The target is an ABM domain-containing protein from Leotiomycetes.

Target sequence: MTTVNLMATLRPRPSAASRLKEVLLTLSSDVKKHEPGCLSYQVWEYETEEKGTAFVLVENWASQEAFDNHHRQPYLQRADKIIADEGLLSEKEEDRFVSPVGGFIQR

Starting antibody Fv, with heavy and light chains each numbered sequentially: VH: EVQLVESGGGLIQPGGSLRLSCVVSGFTIRGFAMSWIRQAPGKGLEWVSVINLSLQTFYADSVKGRFTISRDSSQNTLYLQMNSLRAEDTAVYYCARDDGGFNAWGQGTLVTVSS VL: DIQMTQSPSPLSASVGDRVTITCQASQDIDKKLNWYQQKPGKAPKLLIHDATSLQAGVPSRFSGSGSGTDFTFTISSLQPEDIATYYCQQSKMWPVTFGGGTKVEIK

Computed backbone of the complex, before any changes:
Amino acid sequence: MTTVNLMATLRPRPSAASRLKEVLLTLSSDVKKHEPGCLSYQVWEYETEEKGTAFVLVENWASQEAFDNHHRQPYLQRADKIIADEGLLSEKEEDRFVSPVGGFIQR
Amino acid sequence: EVQLVESGGGLIQPGGSLRLSCVVSGFTIRGFAMSWIRQAPGKGLEWVSVINLSLQTFYADSVKGRFTISRDSSQNTLYLQMNSLRAEDTAVYYCARDDGGFNAWGQGTLVTVSS
Amino acid sequence: DIQMTQSPSPLSASVGDRVTITCQASQDIDKKLNWYQQKPGKAPKLLIHDATSLQAGVPSRFSGSGSGTDFTFTISSLQPEDIATYYCQQSKMWPVTFGGGTKVEIK
């Protein structure tokens, strides 16, 4: 079984940062509640003087099937629709599949 | 070796439907955003649609509601379902991989919409 | 949608000339601008990504500059094999959009 790991960067319009955070945290809660195939689903943020706030999602899935199933969930589709309809992003989302190369996580 | 091969083009009447396929080799489509881009005869490039790593899809306004992009990762194949075709949809359709720009293209498949 | 205005079109020049093509975006796209070359009967080829970064294998006579809304593509010394149509393309937001193209011919 090969894990699937995704790193997604979302940059909101300055006025939409709080709203996007709310949408992402709601999504995170739904994933935890409904998707046992999700090993980890973390929402991070950072800020730069030039571009303002960005959110980074770090997602770890137990398998490709778990990842594919996530993308069929209605609450993900609702989150995507909210982001699009309310125009929350200042640029297109950047996604990257990543592979672990080292490091550790404390238990 | 990266290769993208489009197929499914042809002559169709206005209002008809076609499904385009793009079979890729040398990479896994799941790892990239994949787009369709078209070029009417003697004209410039027009982006049509994308499906990204998160399976989000986006469409040019000119095709929204009529075209549907999809993929089958197990067959490493990208699709474009084209409904309610119009004469202005006549073009060569390319599939392209997005990796910091459209850095791999097929040779295209011609769609002609004419009575 | 972000409109891309490209000029000149067409362009005639002699072998050895410095060729300059400009591209203007209708709004700020940072450096998210790509340049493509298309020869007759062929698919486009990516030459430059992110305004200034040459793709591997692209001759050094090709260069790009600019940021924000105004971008320039330069061929420092035109060669016969550079006869092609050149396109700019913004990659900031969906839908991504192309300029109208500049056909470069040898006079």

All structures and binding effects described here are computed, not measured.

The first trial is light K92→F, in CDR-L3. The lysine lies against target E91 and makes a main-chain hydrogen bond with the target's own K92. With phenylalanine introduced, binding is predicted to weaken greatly. The variant cannot be placed reliably on the target, perhaps because a bulky ring suits this charged loop poorly.

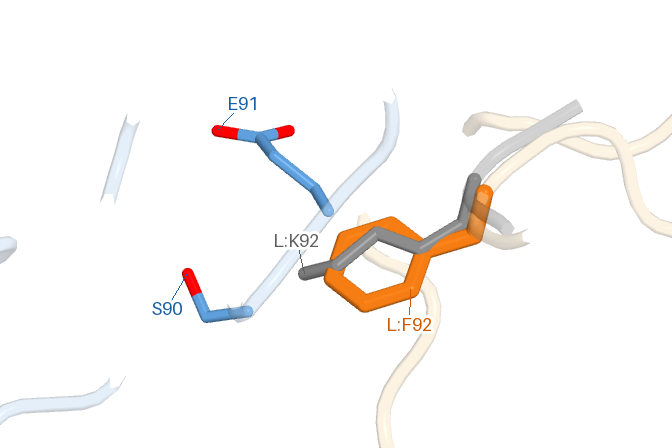
Light K92→F beside target S90 and E91, with the old side chain gray, the new one orange and target residues blue. In every panel, a dashed line is a polar contact in that particular model; some don't hold up in repeat predictions, and the text doesn't count them.

Next is heavy I29→V, at a CDR-H1 position with no lasting target contact. The modelled interaction is undisturbed. Valine stays clear of the target too, and a new main-chain hydrogen bond from heavy S54 to target D95 brings no evident benefit.

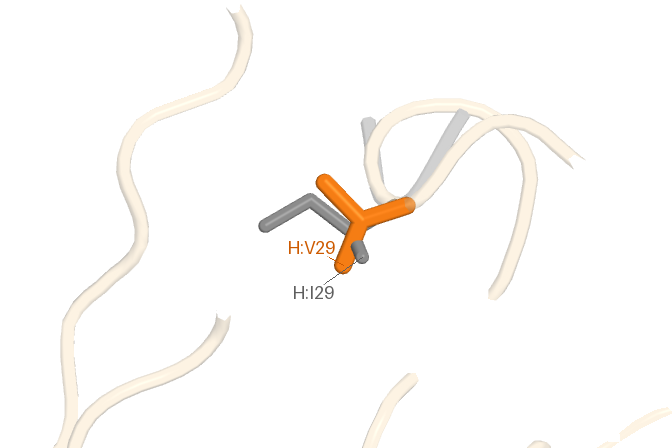
Heavy I29→V, with no target residue near enough to draw.

The third trial is heavy L53→Y + light D30→L. The leucine rests on target strand residues D95, R96 and F97, while the aspartate pairs with target K51 but sits near the like-charged E91. The change badly hurts predicted binding. No dependable complex emerges, and either a crowded tyrosine or the lost salt bridge could be responsible.

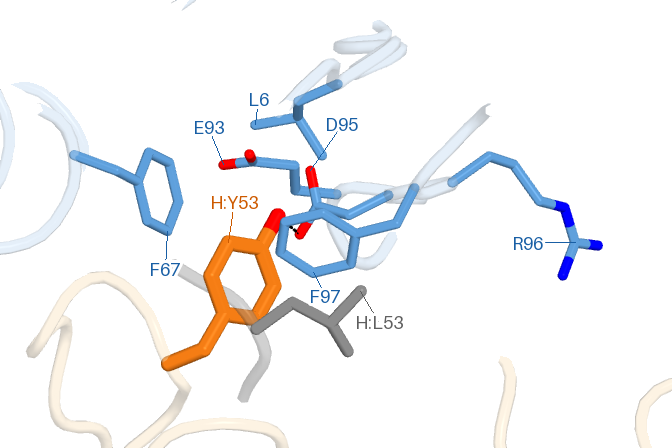
Heavy L53→Y among target residues including D95, R96 and F97.

In CDR-H2, heavy L55→Y + Q56→K replaces a leucine resting on target H71 and a glutamine hydrogen-bonded to target D80. Carrying both, the binder is predicted to bind better and becomes the incumbent. The tyrosine keeps H71, extends along the helix to target D68 and hydrogen-bonds to it. The lysine forms salt bridges with target D80 and E93. A hydroxyl and a positive charge both suit this acidic surface, though the trial cannot divide the credit.

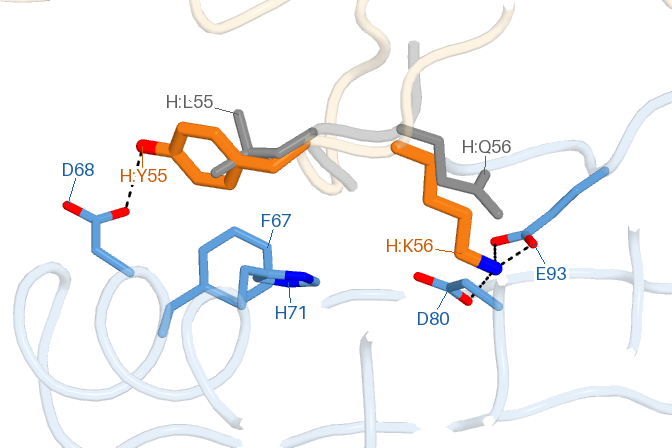
Heavy L55→Y + Q56→K with target F67, D68, H71, D80 and E93.

Heavy Y55→D then removes the ring that spans target D68 and H71. With aspartate there, binding is expected to weaken. Only the H71 contact remains, and a salt bridge gained between light K92 and target E91 does not compensate. A short acid probably cannot replace the tyrosine's reach or its hydrogen bond to D68.

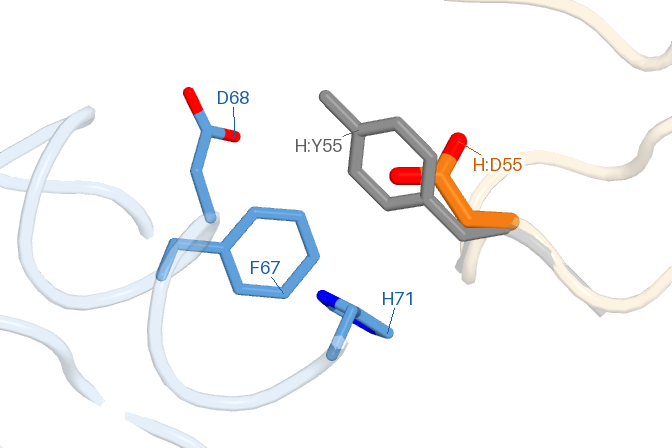
Heavy Y55→D near target F67, D68 and H71.

Light S91→G alters a residue that hydrogen-bonds to target K92 through the main chain. The computed interaction is essentially unchanged. Glycine keeps the bond, so the serine side chain seems dispensable, but the incumbent stands.

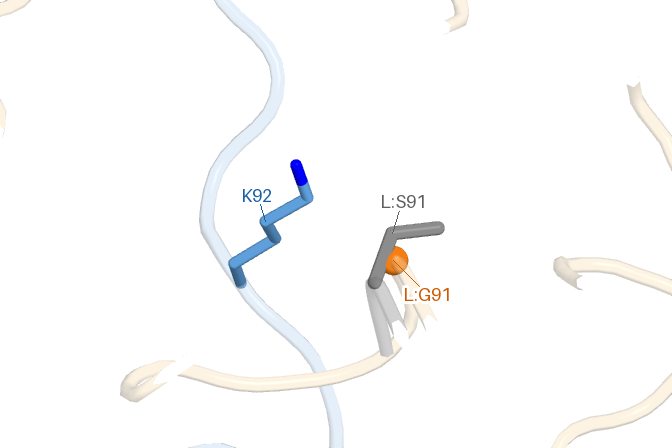
Light S91→G beside target K92.

Heavy R30→V + D98→F removes two charges. In the incumbent, the arginine lies against target Q64 and pairs with D68, while the CDR-H3 aspartate only grazes target K92. The change is very damaging to predicted binding. The variant has no trustworthy placement, so the mutations cannot be judged separately, though both put hydrophobic groups beside polar target residues.

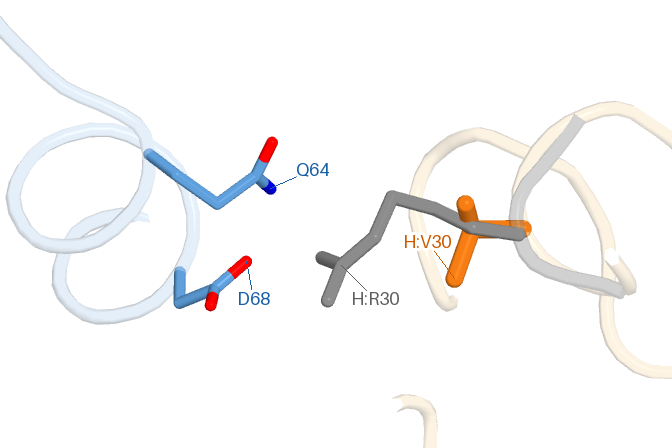
Heavy R30→V near target Q64 and D68, with the variant superimposed on the earlier design's pose.

Light K92→R returns to the lysine lying along target E91 and K92. Carrying arginine, the binder is predicted to bind like the incumbent. The old contacts survive, joined by a salt bridge to E91 and a hydrogen bond to the backbone of target S90. These bring no clear gain, but unlike phenylalanine, another long, basic side chain appears to fit.

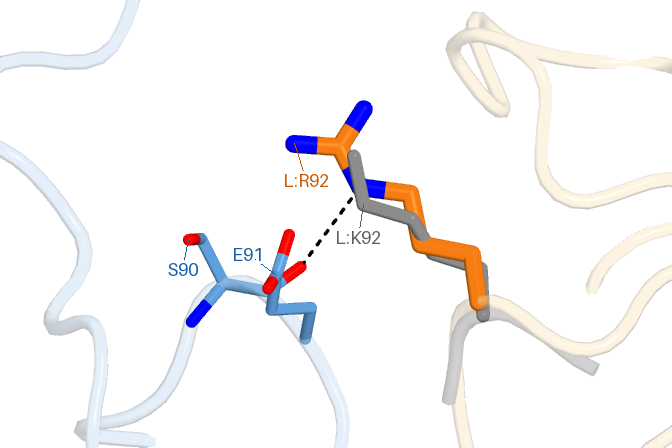
Light K92→R with target S90 and E91.

Light W94→Y exchanges the ring that leans on target K92. If tyrosine is introduced, modelled binding stays about the same. The smaller ring makes the same contact, suggesting that either aromatic can cover the lysine's hydrocarbon stem.

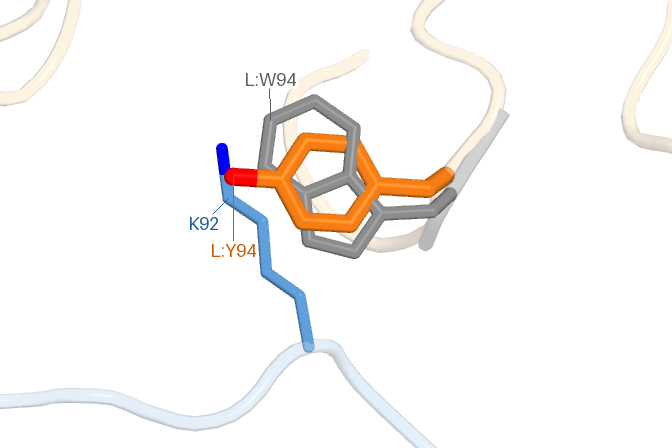
Light W94→Y against target K92.

Heavy Y55→L + light V96→Q changes the tyrosine that engages target D68 and H71, along with a valine at the fringe of target K92. The predicted interaction is undermined. Leucine keeps only H71, while glutamine sits more closely against K92. Losing D68 is a plausible cause, as with aspartate at heavy 55, but the glutamine may also carry a cost.

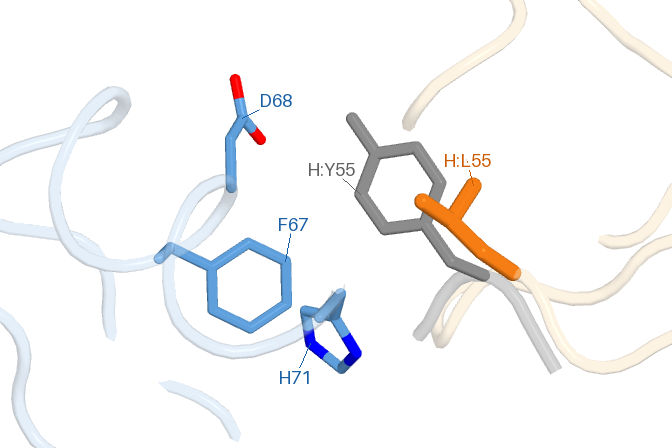
Heavy Y55→L near target F67, D68 and H71.

Light W94→D puts an acid in place of the tryptophan covering target K92. The change hurts predicted binding. Despite its opposite charge, aspartate hardly reaches the lysine, and the main-chain hydrogen bond from light S91 to that residue disappears. Taken with the tyrosine result, this suggests that a broad surface matters more here than charge.

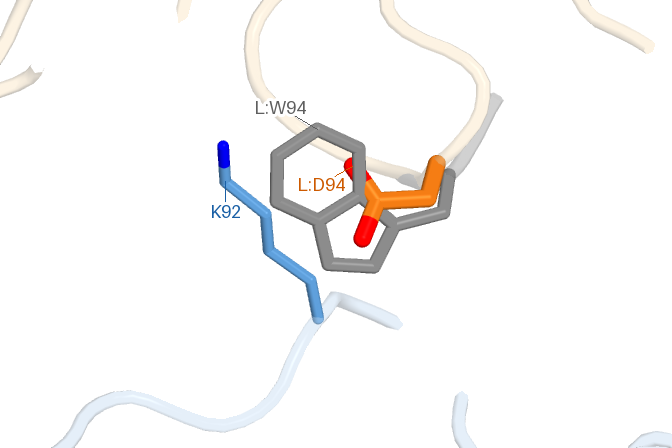
Light W94→D beside target K92.

In CDR-L1, light D30→H + K32→H replaces the aspartate paired with target K51 and a lysine that now just brushes target E91. The binder is expected to bind much like the incumbent. Light H30 rests against K51, no longer placing an acid near E91, and light H32 hydrogen-bonds to both. The salt bridge is gone, and heavy Y55 loses its packing against target D68, so gains and losses may cancel.

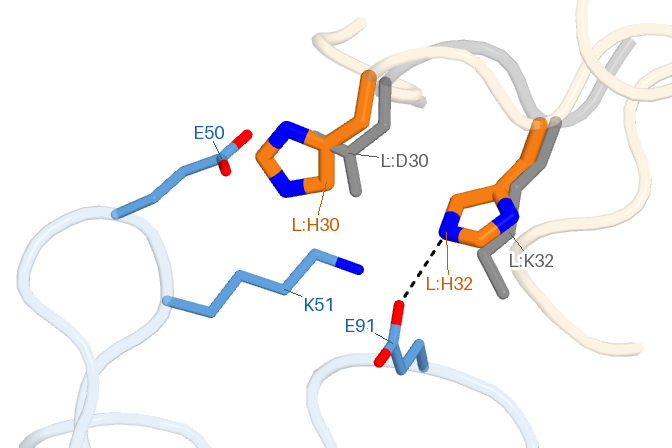
Light D30→H + K32→H with target E50, K51 and E91.

Heavy L53→N changes the leucine that, in the incumbent, sits on target D95 and F97. With asparagine introduced, binding is predicted to weaken. The F97 contact persists but D95 is lost, and a polar amide is probably a poorer partner for the phenyl ring.

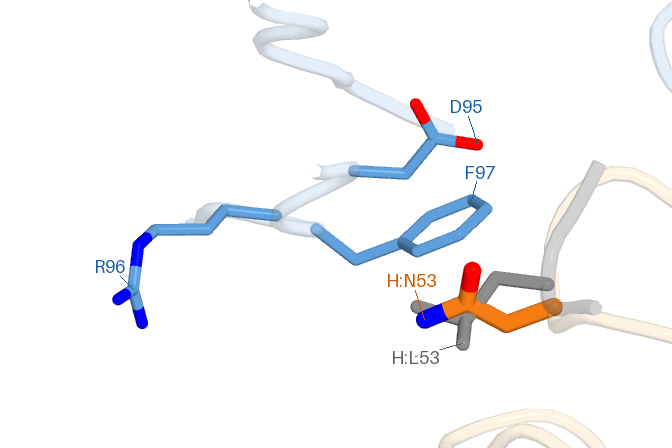
Heavy L53→N over target D95, R96 and F97.

Heavy L53→D places a charge on the same contact with target D95 and F97. The computed interaction is severely undermined. Aspartate still meets F97 but brings a negative charge close to D95. Since it is nearly the same shape as asparagine, repulsion likely explains the larger loss.

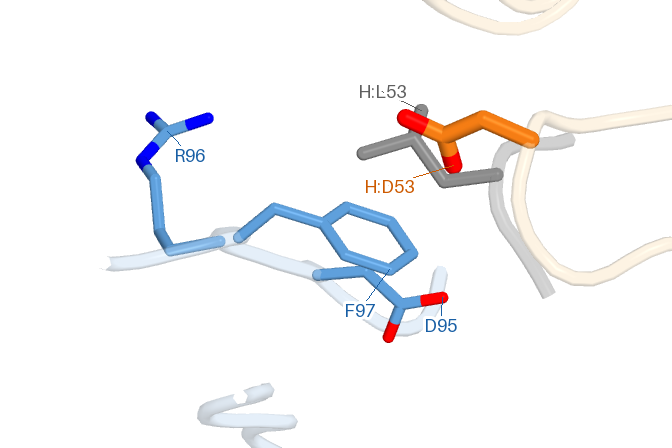
Heavy L53→D over target D95, R96 and F97.

Heavy Y55→F + light K92→T removes the hydroxyl bonded to target D68 and shortens the side chain lying on target E91. The change hurts modelled binding. Phenylalanine still covers D68 and H71, without the hydrogen bond, and threonine retains the lysine's contacts. Elsewhere, heavy K56 no longer lies against target E93, and light D30 is no longer close to E91. The missing hydroxyl would fit the other results at heavy 55, but the threonine cannot be ruled out.

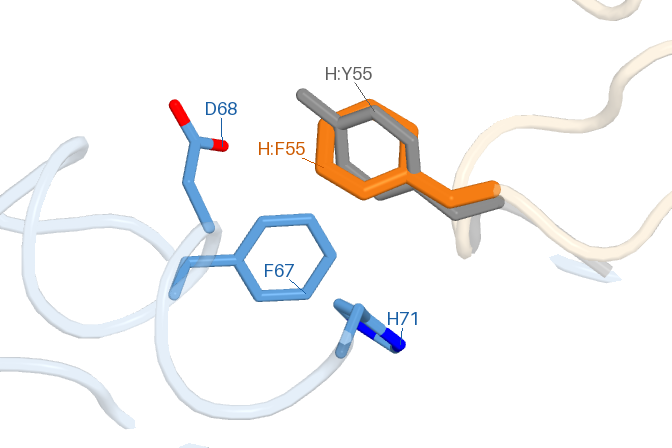
Heavy Y55→F near target F67, D68 and H71.

Heavy R30→N gives up the arginine that touches target Q64 and pairs with D68. Carrying asparagine, the binder is predicted to bind like the incumbent. The new side chain merely skims target Q64 and F97, so the salt bridge appears expendable. This hints that the earlier collapse with heavy R30→V + D98→F involved more than losing that bridge.

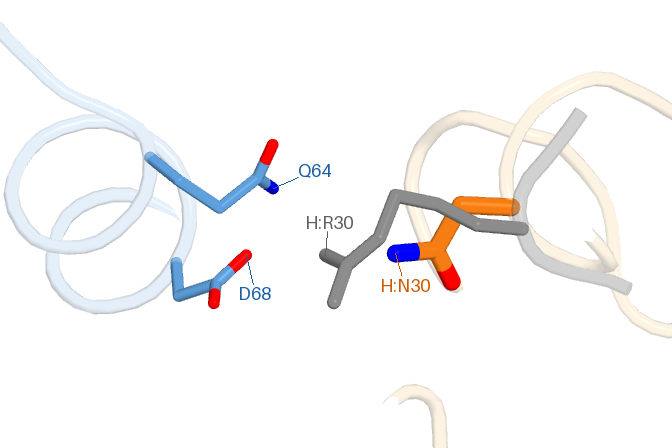
Heavy R30→N near target Q64 and D68.

Heavy N52→T changes a CDR-H2 residue in only marginal contact with target D95. With threonine introduced, binding is predicted to improve, and this variant becomes the incumbent. Threonine is just as marginal, so its contacts do not explain the gain. It may help shape the loop that carries heavy residues 53 to 56.

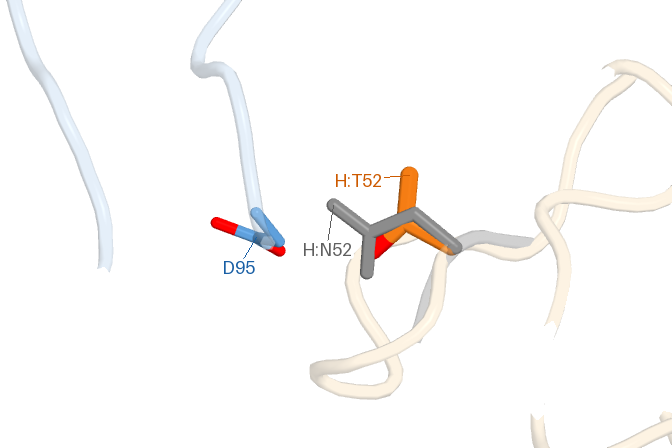
Heavy N52→T beside target D95.

The best design overall carries heavy N52→T + L55→Y + Q56→K, all in CDR-H2, with the light chain unchanged. It is predicted to bind far better than the starting antibody, with a confidently modelled interface.

Final sequence: VH: EVQLVESGGGLIQPGGSLRLSCVVSGFTIRGFAMSWIRQAPGKGLEWVSVITLSYKTFYADSVKGRFTISRDSSQNTLYLQMNSLRAEDTAVYYCARDDGGFNAWGQGTLVTVSS VL: DIQMTQSPSPLSASVGDRVTITCQASQDIDKKLNWYQQKPGKAPKLLIHDATSLQAGVPSRFSGSGSGTDFTFTISSLQPEDIATYYCQQSKMWPVTFGGGTKVEIK

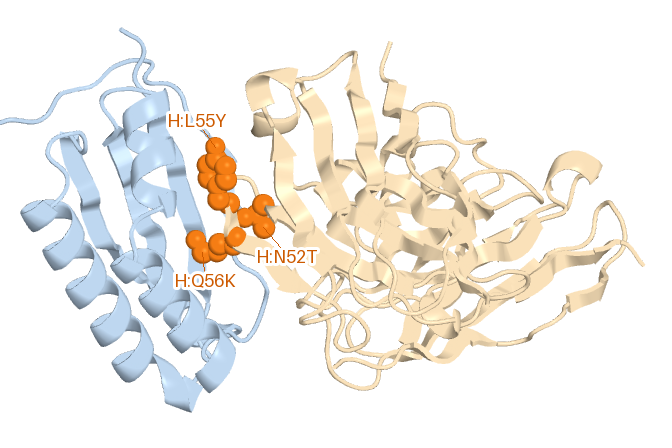
The final complex, with the target pale blue, the binder pale orange and side chains that differ from the start as orange spheres.

The predictions favor a binder whose CDR-H2 matches a largely acidic surface. At heavy 53 they prefer hydrophobic leucine against target D95 and F97. Beside it, heavy S54 hydrogen-bonds to target H71 and D95. At heavy 55 they favor tyrosine, which in the final model covers target F67, D68 and H71 and hydrogen-bonds to D68. It is accompanied by lysine at heavy 56, between target D80 and E93, and threonine at heavy 52.

The other anchor is the target loop from S90 to K92, held by main-chain hydrogen bonds from light 91 and 92, by light M93, and by a salt bridge from heavy D98. Here the predictions favor lysine or arginine at light 92 and an aromatic ring at light 94. Heavy 29 and 30 and light 30, 32 and 91 leave some latitude. The clearest things to avoid are asparagine and especially aspartate at heavy 53, aspartate at heavy 55 or light 94, and phenylalanine at light 92.